Researcher: This site on an ester cyclase from Microbacteriaceae mixes hydrophobic patches with amides and charged groups, so a nanobody has to cover greasy surface while giving the polar atoms it buries something to bond with.

The target sequence is: MSDEENFELVRRFNQVPGKDLSVLDELVAPDFVVHGGNGLEVRGRESWRQFLLTAGEQFQGEDVESGIDELIGNGDLVAERWWIRTPVGIRRGITLHRVADGKLQEDWVVFEDIPADGATPPAAAS

The starting nanobody is: QVQLVESGGGLVQPGRSLRLSCAASGYISGFFFAAWYRQAPGKQRELVASIFGDGTTNYADSVKGRFTISRDNGKNTVYLQMNSLKPEDTAVYYCNVGLGKYWGQGTQVTVSS

Predicted structure:
């Protein structure tokens, strides 16, 4: 389990929202846990799948983009510095990933949100 | 899919208070952005208050100091506490989550003597 193999696992994990969620069986352990910040905690791969089917939809628009600024590996741990840009603001954060047996086991997320100056309200739903 | 149910609107006298609720059928704490908008007759829909995932809030100048947005993640609900209501606050109030993807049907607030 090299750092580069772990980095690729994290990159694939970040690409899952808005795609075929069946790939989660390859990427995360059955008992995968996300400590998502601000009291969010999702326990289990199936609960994470449901989270992506609901809240994850917010990140599937042409006006949302994201990126990884840095990946740092140390043994079973990967630290990821990332950002998400939306019309209403920027989220940036750090996730610590624990990897074992070629799969993500546990994530710890911290983030901050920076509102866009003069942001235009989203269009009314029709 | 996320469904939103707004409540708490009504007819009140100037100077009174109302609390609007927006209950979501999902993980409200997972949304990047939740907001209340309002639309008066003949006017464009305007942002009233917003709350981000980290707890950061923002308010329109016209409601600062009078309105408070908050969130209860255990109940999957976003609130708007509206104090010192004025006739110009009369509008249909809408809850939005998911960056414009999910909207409630709206709740009418009327401030009149």
């Amino acid at each position: 389990m090299s750092d580069e193999e772990n980095f690729e696992l994290v990159r694939r994990f970040n690409q899952v929202p808005g795609k075929d969620l069946s790939v989660l069986d390859e990427l995360v352990a059955p008992d995968f846990v996300v400590h998502g910040g601000n009291g969010l905690e999702v326990r289990g791969r199936e609960s994470w799948r449901q989270f992506l089917l609901t809240a994850g939809e917010q990140f599937q628009g042409e006006d949302v983009e994201s990126g990884i600024d840095e990946l740092i590996g140390n043994g079973d741990l990967v630290a990821e510095r990332w950002w998400i840009r939306t019309p209403v603001g920027i989220r940036r954060g750090i996730t610590l990933h624990r990897v074992a047996d070629g799969k993500l086991q546990e994530d710890w997320v911290v983030f901050e949100d920076i509102p866009a100056d003069g942001a235009t309200p989203p269009a009314a739903a029709s | 899919q996320v469904q939103l149910v707004e409540s708490g609107g009504g007819l009140v006298q100037p100077g009174r208070s109302l609390r609007l609720s927006c209950a979501a059928s999902g993980y409200i704490s997972g949304f990047f952005f939740a907001a209340w908008y309002r639309q008066a007759p003949g006017k464009q829909r305007e942002l009233v208050a917003s709350i981000f995932g980290d707890g950061t809030t923002n308010y329109a100048d016209s409601v600062k100091g009078r309105f408070t947005i908050s969130r209860d993640n255990g109940k999957n609900t976003v609130y708007l506490q509206m104090n010192s209501l004025k006739p110009e606050d009369t509008a249909v109030y809408y809850c939005n989550v998911g960056l414009g993807k999910y909207w409630g049907q709206g709740t009418q607030v009327t401030v009149s003597s």

Numbering is sequential along each chain. How do the two meet?

Modeller: The structures and all changes in binding are computational predictions, not measurements. In the binder's CDR1, F32 lies among target F59, T86, V88 and R91, while Y27 and F31 rest against a target helix. In CDR2, F52, G53 and D54 gather around target D113. CDR3 reaches target E57 and Q58, and the framework touches the target's tail.

Researcher: What does F31→S/F52→N/G100→V do to the binder?

Modeller: It scores far below the start, which remains the incumbent. Binder F31 covered target A55 and Q58, F52 covered target V88, D113 and P115, and G100 only grazed the tail. The new design cannot be placed reliably. Trading two rings for small polar groups plausibly costs packing, but the three effects cannot be separated.

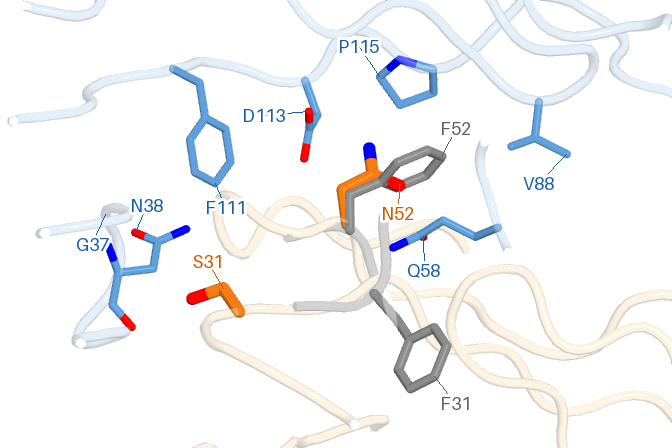
F52→N/F31→S is overlaid on the earlier pose, with old side chains gray, new ones orange and target residues, including Q58, V88 and D113, blue. Throughout, dashed lines are the polar contacts of just the one model drawn; only those that persist from model to model count as bonds in the text.

Researcher: And F33→K?

Modeller: The calculation favors it, and it becomes the incumbent. Binder F33 lay against target V88, whereas the lysine has no lasting partner. Binder F52 also leaves V88, and Y27 gains target V42. These contacts hardly explain the gain; perhaps a positive charge suits this acidic target.

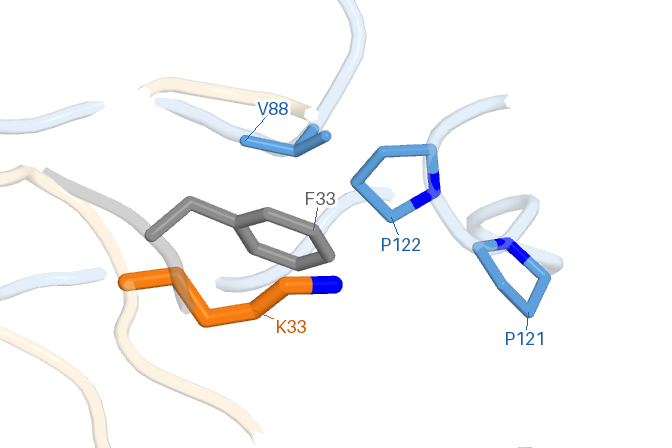
F33→K is shown with target V88, P121 and P122.

Researcher: How about F32→A/G53→N?

Modeller: That pair is predicted to weaken binding greatly and is dropped. Binder F32 had packed among target F59, T86, V88 and R91, and the G53 backbone had hydrogen-bonded to target N38 and D113. No dependable pose emerges. Alanine may leave a cavity, and asparagine may crowd a close backbone approach.

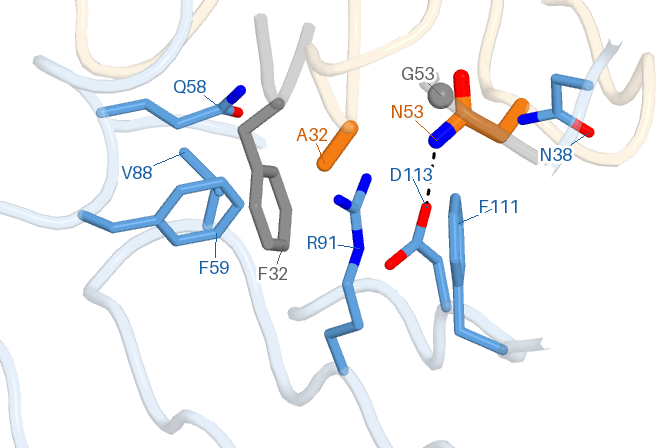
F32→A/G53→N is shown with target N38, F59, V88, R91 and D113.

Researcher: What happens with Y27→E/D54→Q?

Modeller: It scores about level with the incumbent, which stays. Binder E27 touches target L40, V42 and F51, as the tyrosine did. Q54 gives up the aspartate's hold on target F111, E112 and D113, and binder G53 loses its hydrogen bonds as the pose moves. New contacts may compensate, including a bond from the binder's G30 backbone to target R91.

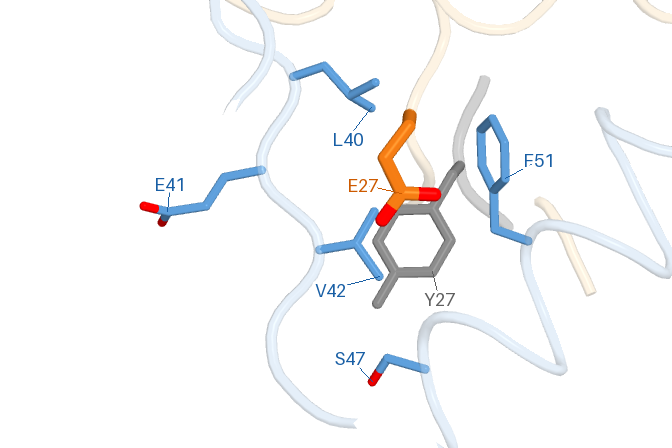
Y27→E appears beside target L40, V42 and F51.

Researcher: And Y27→R/F31→Y/K33→R?

Modeller: This design scores above the incumbent and replaces it. Binder R27 only brushes target L40, vacating the tyrosine's patch. Y31 keeps target A55 and Q58 but not T54, R33 reaches target V88, and binder F52 regains V88 too. Arginine may offer both charge and packing at position 33, though no single edit can take the credit.

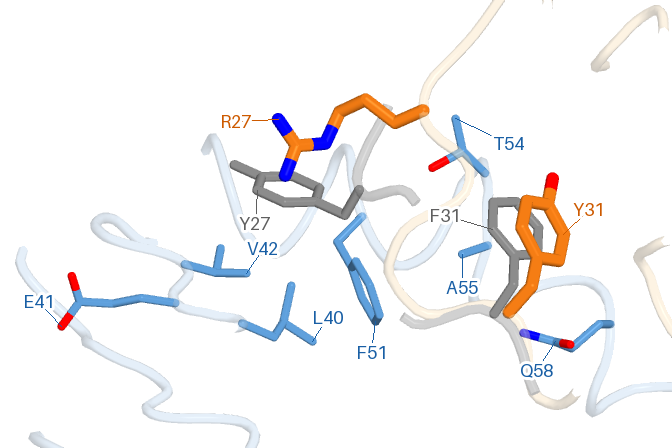
F31→Y/Y27→R appears with target L40, F51, A55 and Q58.

Researcher: What about G30→Y/N58→T?

Modeller: It is predicted to strengthen binding, and both edits are carried forward. Binder G30 offered only a backbone hydrogen bond to target Q58. Y30 keeps that and lays its ring over target L40, V42, F51 and A55, while the binder's F32 backbone gains a bond to target R91. Binder position 58 touches target P115 either way. Covering the hydrophobic patch seems the likelier cause, but the edits are not isolated.

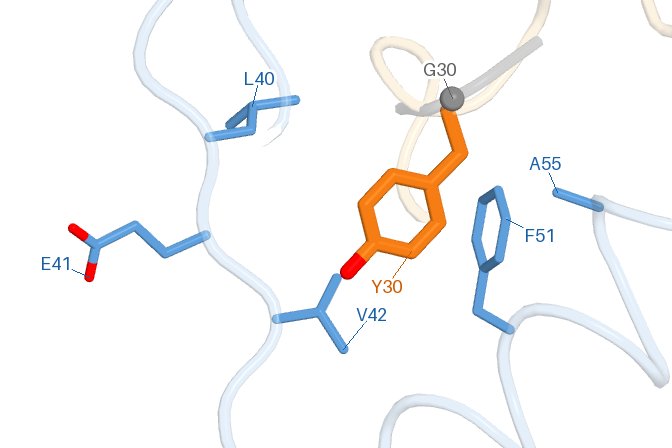
G30→Y is shown among target L40, V42, F51 and A55.

Researcher: How does G53→Y fare?

Modeller: The calculation strongly disfavors it, so glycine stays. The binder's G53 backbone bonded to target N38 and D113, and with tyrosine the pose is uncertain. Probably a ring cannot fit where the main chain comes so close.

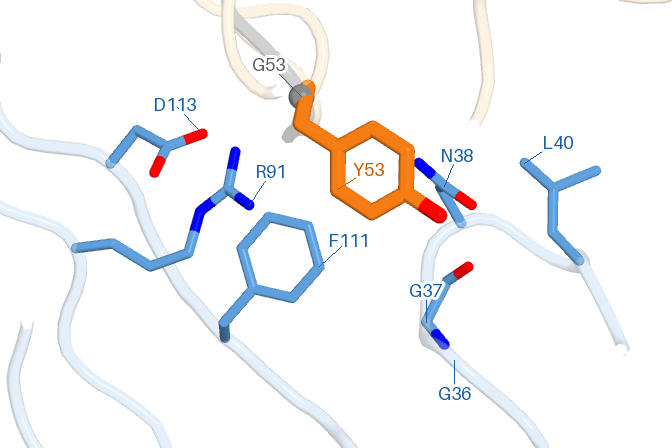
G53→Y is overlaid on the earlier pose near target N38, F111 and D113.

Researcher: And its neighbor, with F52→Q?

Modeller: That scores far below the incumbent. Binder F52 spanned target V88, D113 and P115; glutamine instead hydrogen-bonds to target N38 and D113. The nanobody shifts, pulling its Y30 off target V42 and its F32 off target F59. The new polar bonds apparently cannot replace a ring that helps seat the whole interface.

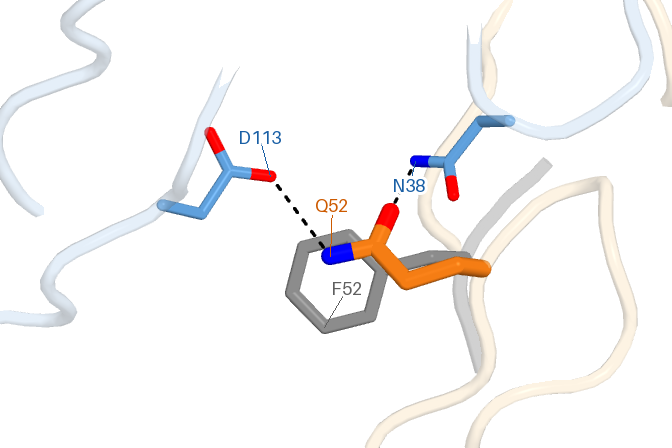
F52→Q is shown with target N38 and D113, the old binder overlaid on the new pose.

Researcher: What does Y31→N/L99→M do?

Modeller: Binding is predicted to weaken sharply. Binder Y31 rested on target A55 and Q58, but in a changed pose N31 meets target G37, R91 and F111. M99 keeps the leucine's contacts and adds target F59 and V88, yet binder Y30 loses most of its patch. Those local gains seem not to repay the displacement of CDR1.

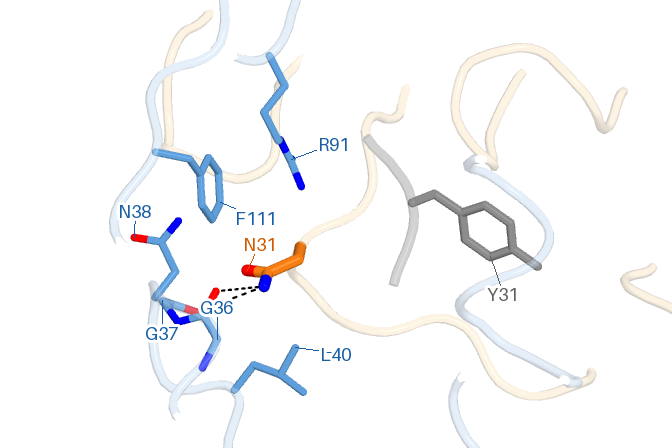
Y31→N is shown with target G37, R91 and F111, the old binder overlaid on the new pose.

Researcher: And R33→I?

Modeller: It is disfavored by the calculation, so arginine stays. Both side chains touch target V88, leaving the contacts uninformative. Since lysine also scores above phenylalanine here, I infer that this position prefers a positive, polar side chain to a purely hydrophobic one.

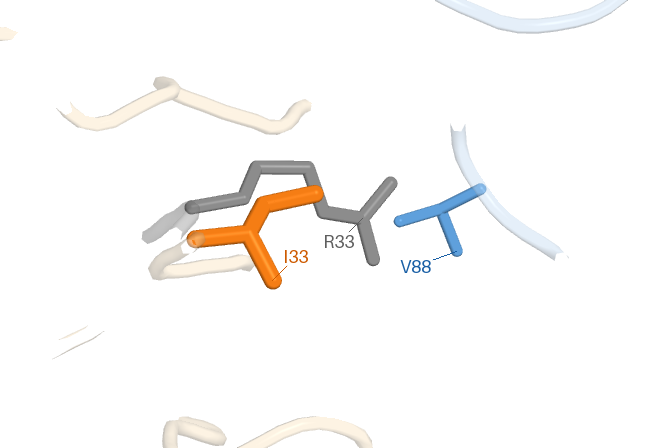
R33→I appears next to target V88.

Researcher: What about S29→F/K101→Q?

Modeller: This design scores far below the incumbent. Binder S29 skimmed target N38 and L40, and K101 lay against target E57. Without a trustworthy new pose, the cause is open: the ring might distort CDR1, or glutamine might forfeit an attraction to the glutamate.

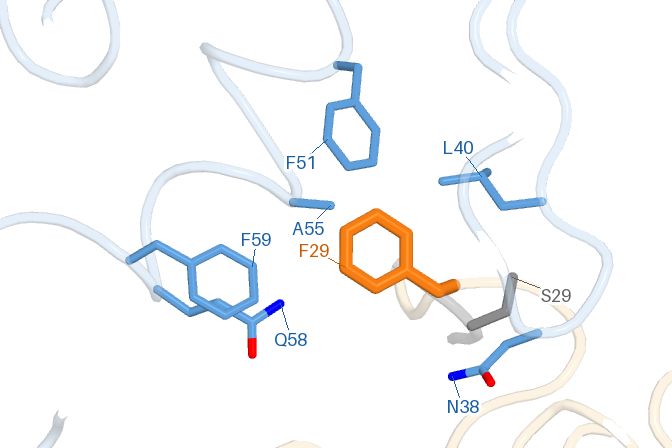
S29→F is shown with target N38, L40 and F51.

Researcher: How does G53→L come out?

Modeller: It is predicted to weaken binding greatly. Leucine makes a backbone bond with target N38 and touches G39 and L40, but lacks glycine's bond to target D113. The pose moves, and binder Y30 loses target L40, V42 and its bond to Q58. As with tyrosine, a side chain here seems incompatible with the close fit.

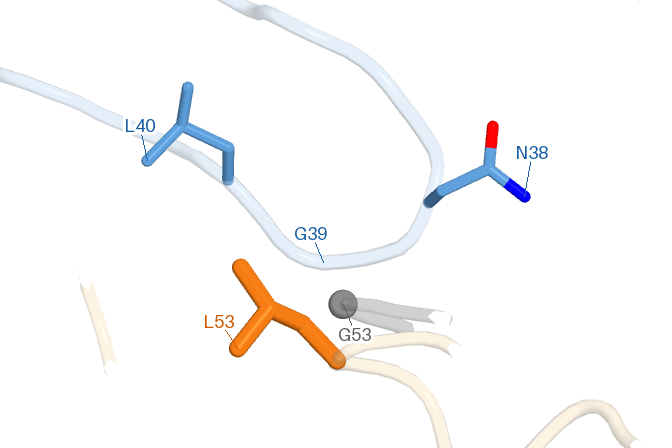
G53→L is shown with target N38, G39 and L40, the old binder overlaid on the new pose.

Researcher: And Y30→F/F32→L/G100→R?

Modeller: The calculation heavily disfavors the combination. In a shifted pose, binder F30 holds none of the tyrosine's contacts, and L32 sits on target A55 and Q58, away from the ring's place by F59 and V88. Binder R100, replacing a nearly idle glycine, forms a salt bridge with target D63, which apparently cannot offset the lost aromatic packing.

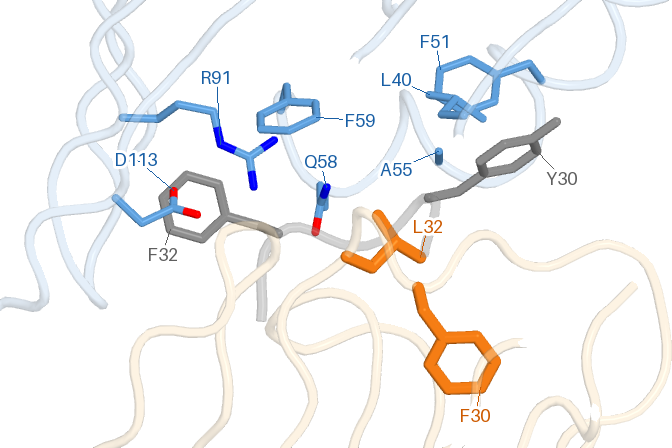
F32→L/Y30→F appears with target L40, F51, A55, Q58 and F59.

Researcher: What happens with Y30→R/K101→S?

Modeller: It scores far below the incumbent. Binder Y30 covered target L40, V42, F51 and A55, and K101 met target E57; the new contacts cannot be assigned with confidence. A charge is probably a poor match for that greasy patch, though shortening the lysine could matter too.

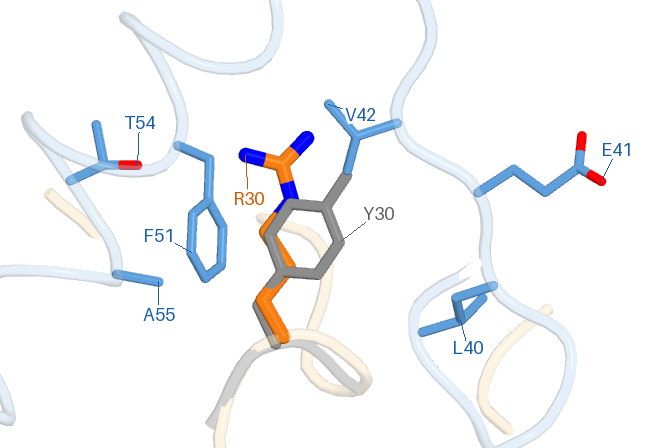
Y30→R is overlaid on the earlier pose near target L40, V42 and F51.

Researcher: And D54→L?

Modeller: Predicted binding is much weaker. Binder D54 sits close to the like charge of target D113, but it also hydrogen-bonds to that residue's backbone and packs along F111 and E112. Leucine touches only target G39, and as the pose shifts, binder Y30 loses target V42 and A55. The aspartate's bonds seem worth the repulsion, although the level result with Y27→E/D54→Q suggests that another polar residue can sometimes serve.

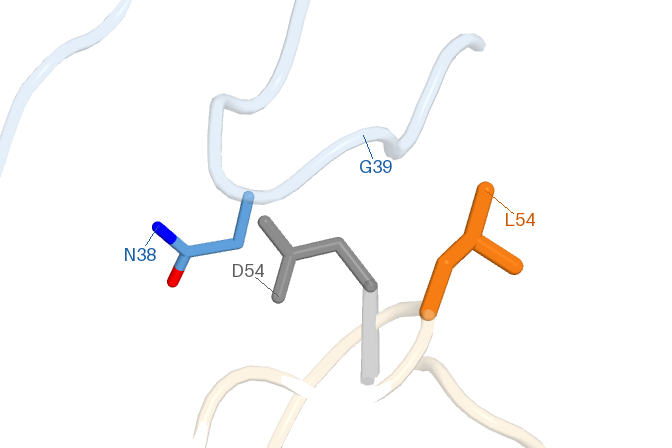
D54→L is shown with target N38 and G39, the old binder overlaid on the new pose.

Researcher: How about Y31→I/T58→I?

Modeller: That design scores below the incumbent. Binder I31 keeps target A55, trades Q58 for F59, and bonds through its backbone to target R91, while binder F32 loses its own bond to R91. Binder position 58 still touches target P115. A ring at position 31 may suit the helix better, but either edit could be responsible.

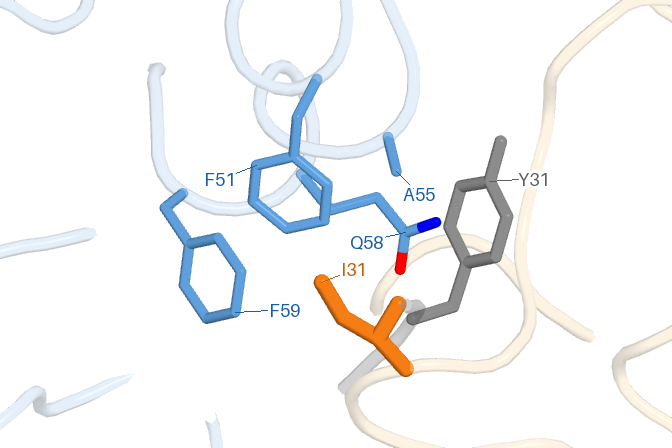
Y31→I appears with target A55, Q58 and F59.

Researcher: What does Y30→F/R33→Y/K101→D do?

Modeller: It is strongly disfavored by the calculation. The old residues met the target's hydrophobic patch, V88 and E57 respectively, and the new design has no reliable placement. Removing two positive charges and putting an acid near target E57 could be costly. Whether the Y30 hydroxyl matters is unresolved.

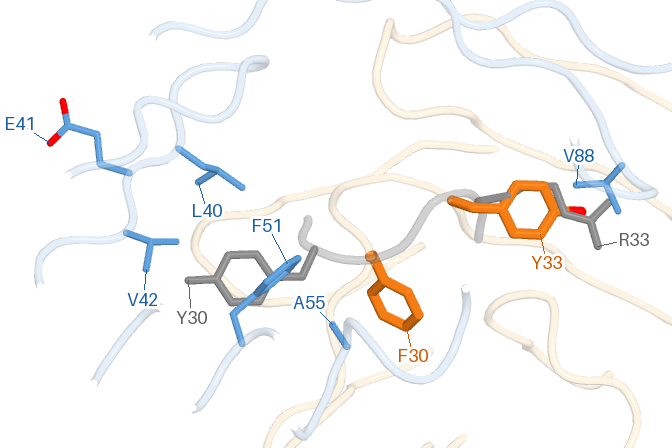
Y30→F/R33→Y is overlaid on the earlier pose near target L40, V42, F51 and V88.

Researcher: And F32→Y/F52→G?

Modeller: The pair scores far below the incumbent. The pose changes, with binder Y32 on target N38 and F111 instead of F59 and V88, and G52 keeping none of the old ring's contacts. A new salt bridge from binder R33 to target D113 does not rescue it. The added hydroxyl may fit poorly, but losing F52 might suffice, as F52→Q suggests.

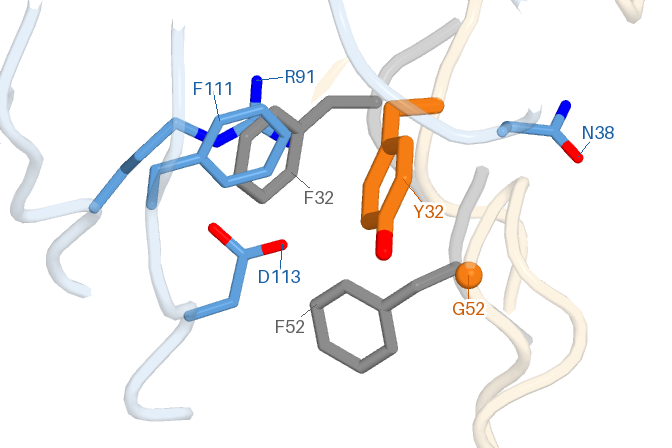
F32→Y/F52→G is shown with target N38, F111 and D113, the old binder overlaid on the new pose.

Researcher: Which design is best overall?

Modeller: The one carrying Y27→R/G30→Y/F31→Y/F33→R/N58→T relative to the start. It scores far above the starting nanobody, and its interface is predicted with confidence.

Its sequence is: QVQLVESGGGLVQPGRSLRLSCAASGRISYYFRAAWYRQAPGKQRELVASIFGDGTTTYADSVKGRFTISRDNGKNTVYLQMNSLKPEDTAVYYCNVGLGKYWGQGTQVTVSS

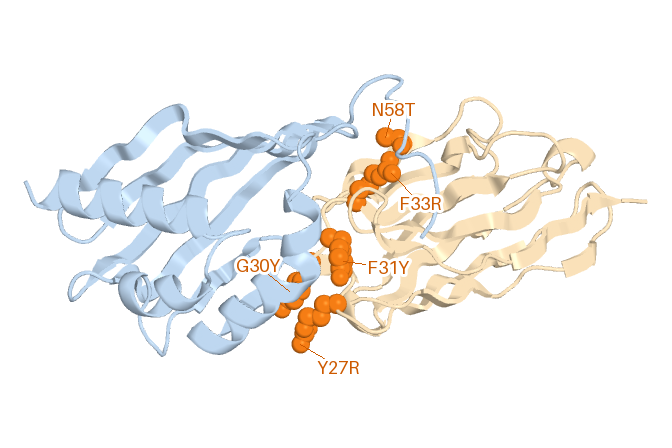
The whole final complex shows the target in pale blue, the binder in pale orange and the side chains that differ from the start as orange spheres.

Researcher: So what does this target want from a binder?

Modeller: The predictions favor aromatic packing around a close polar fit. Binder Y30 covers target L40, V42, F51 and A55, Y31 rests on the target helix, F32 sits among target F59, V88 and R91, and F52 spans target V88 and P115. Beside them, glycine at binder position 53 and a polar residue at 54, with aspartate keeping the bonds, suit target N38 and D113. Positive charge is favored at binder position 33, and possibly at 101, where the evidence comes only from combined edits.

The predictions argue against bulk at binder position 53, hydrophobic replacements at 33 or 54, and giving up the rings at 30, 32 or 52, even when a new hydrogen bond or salt bridge appears in exchange.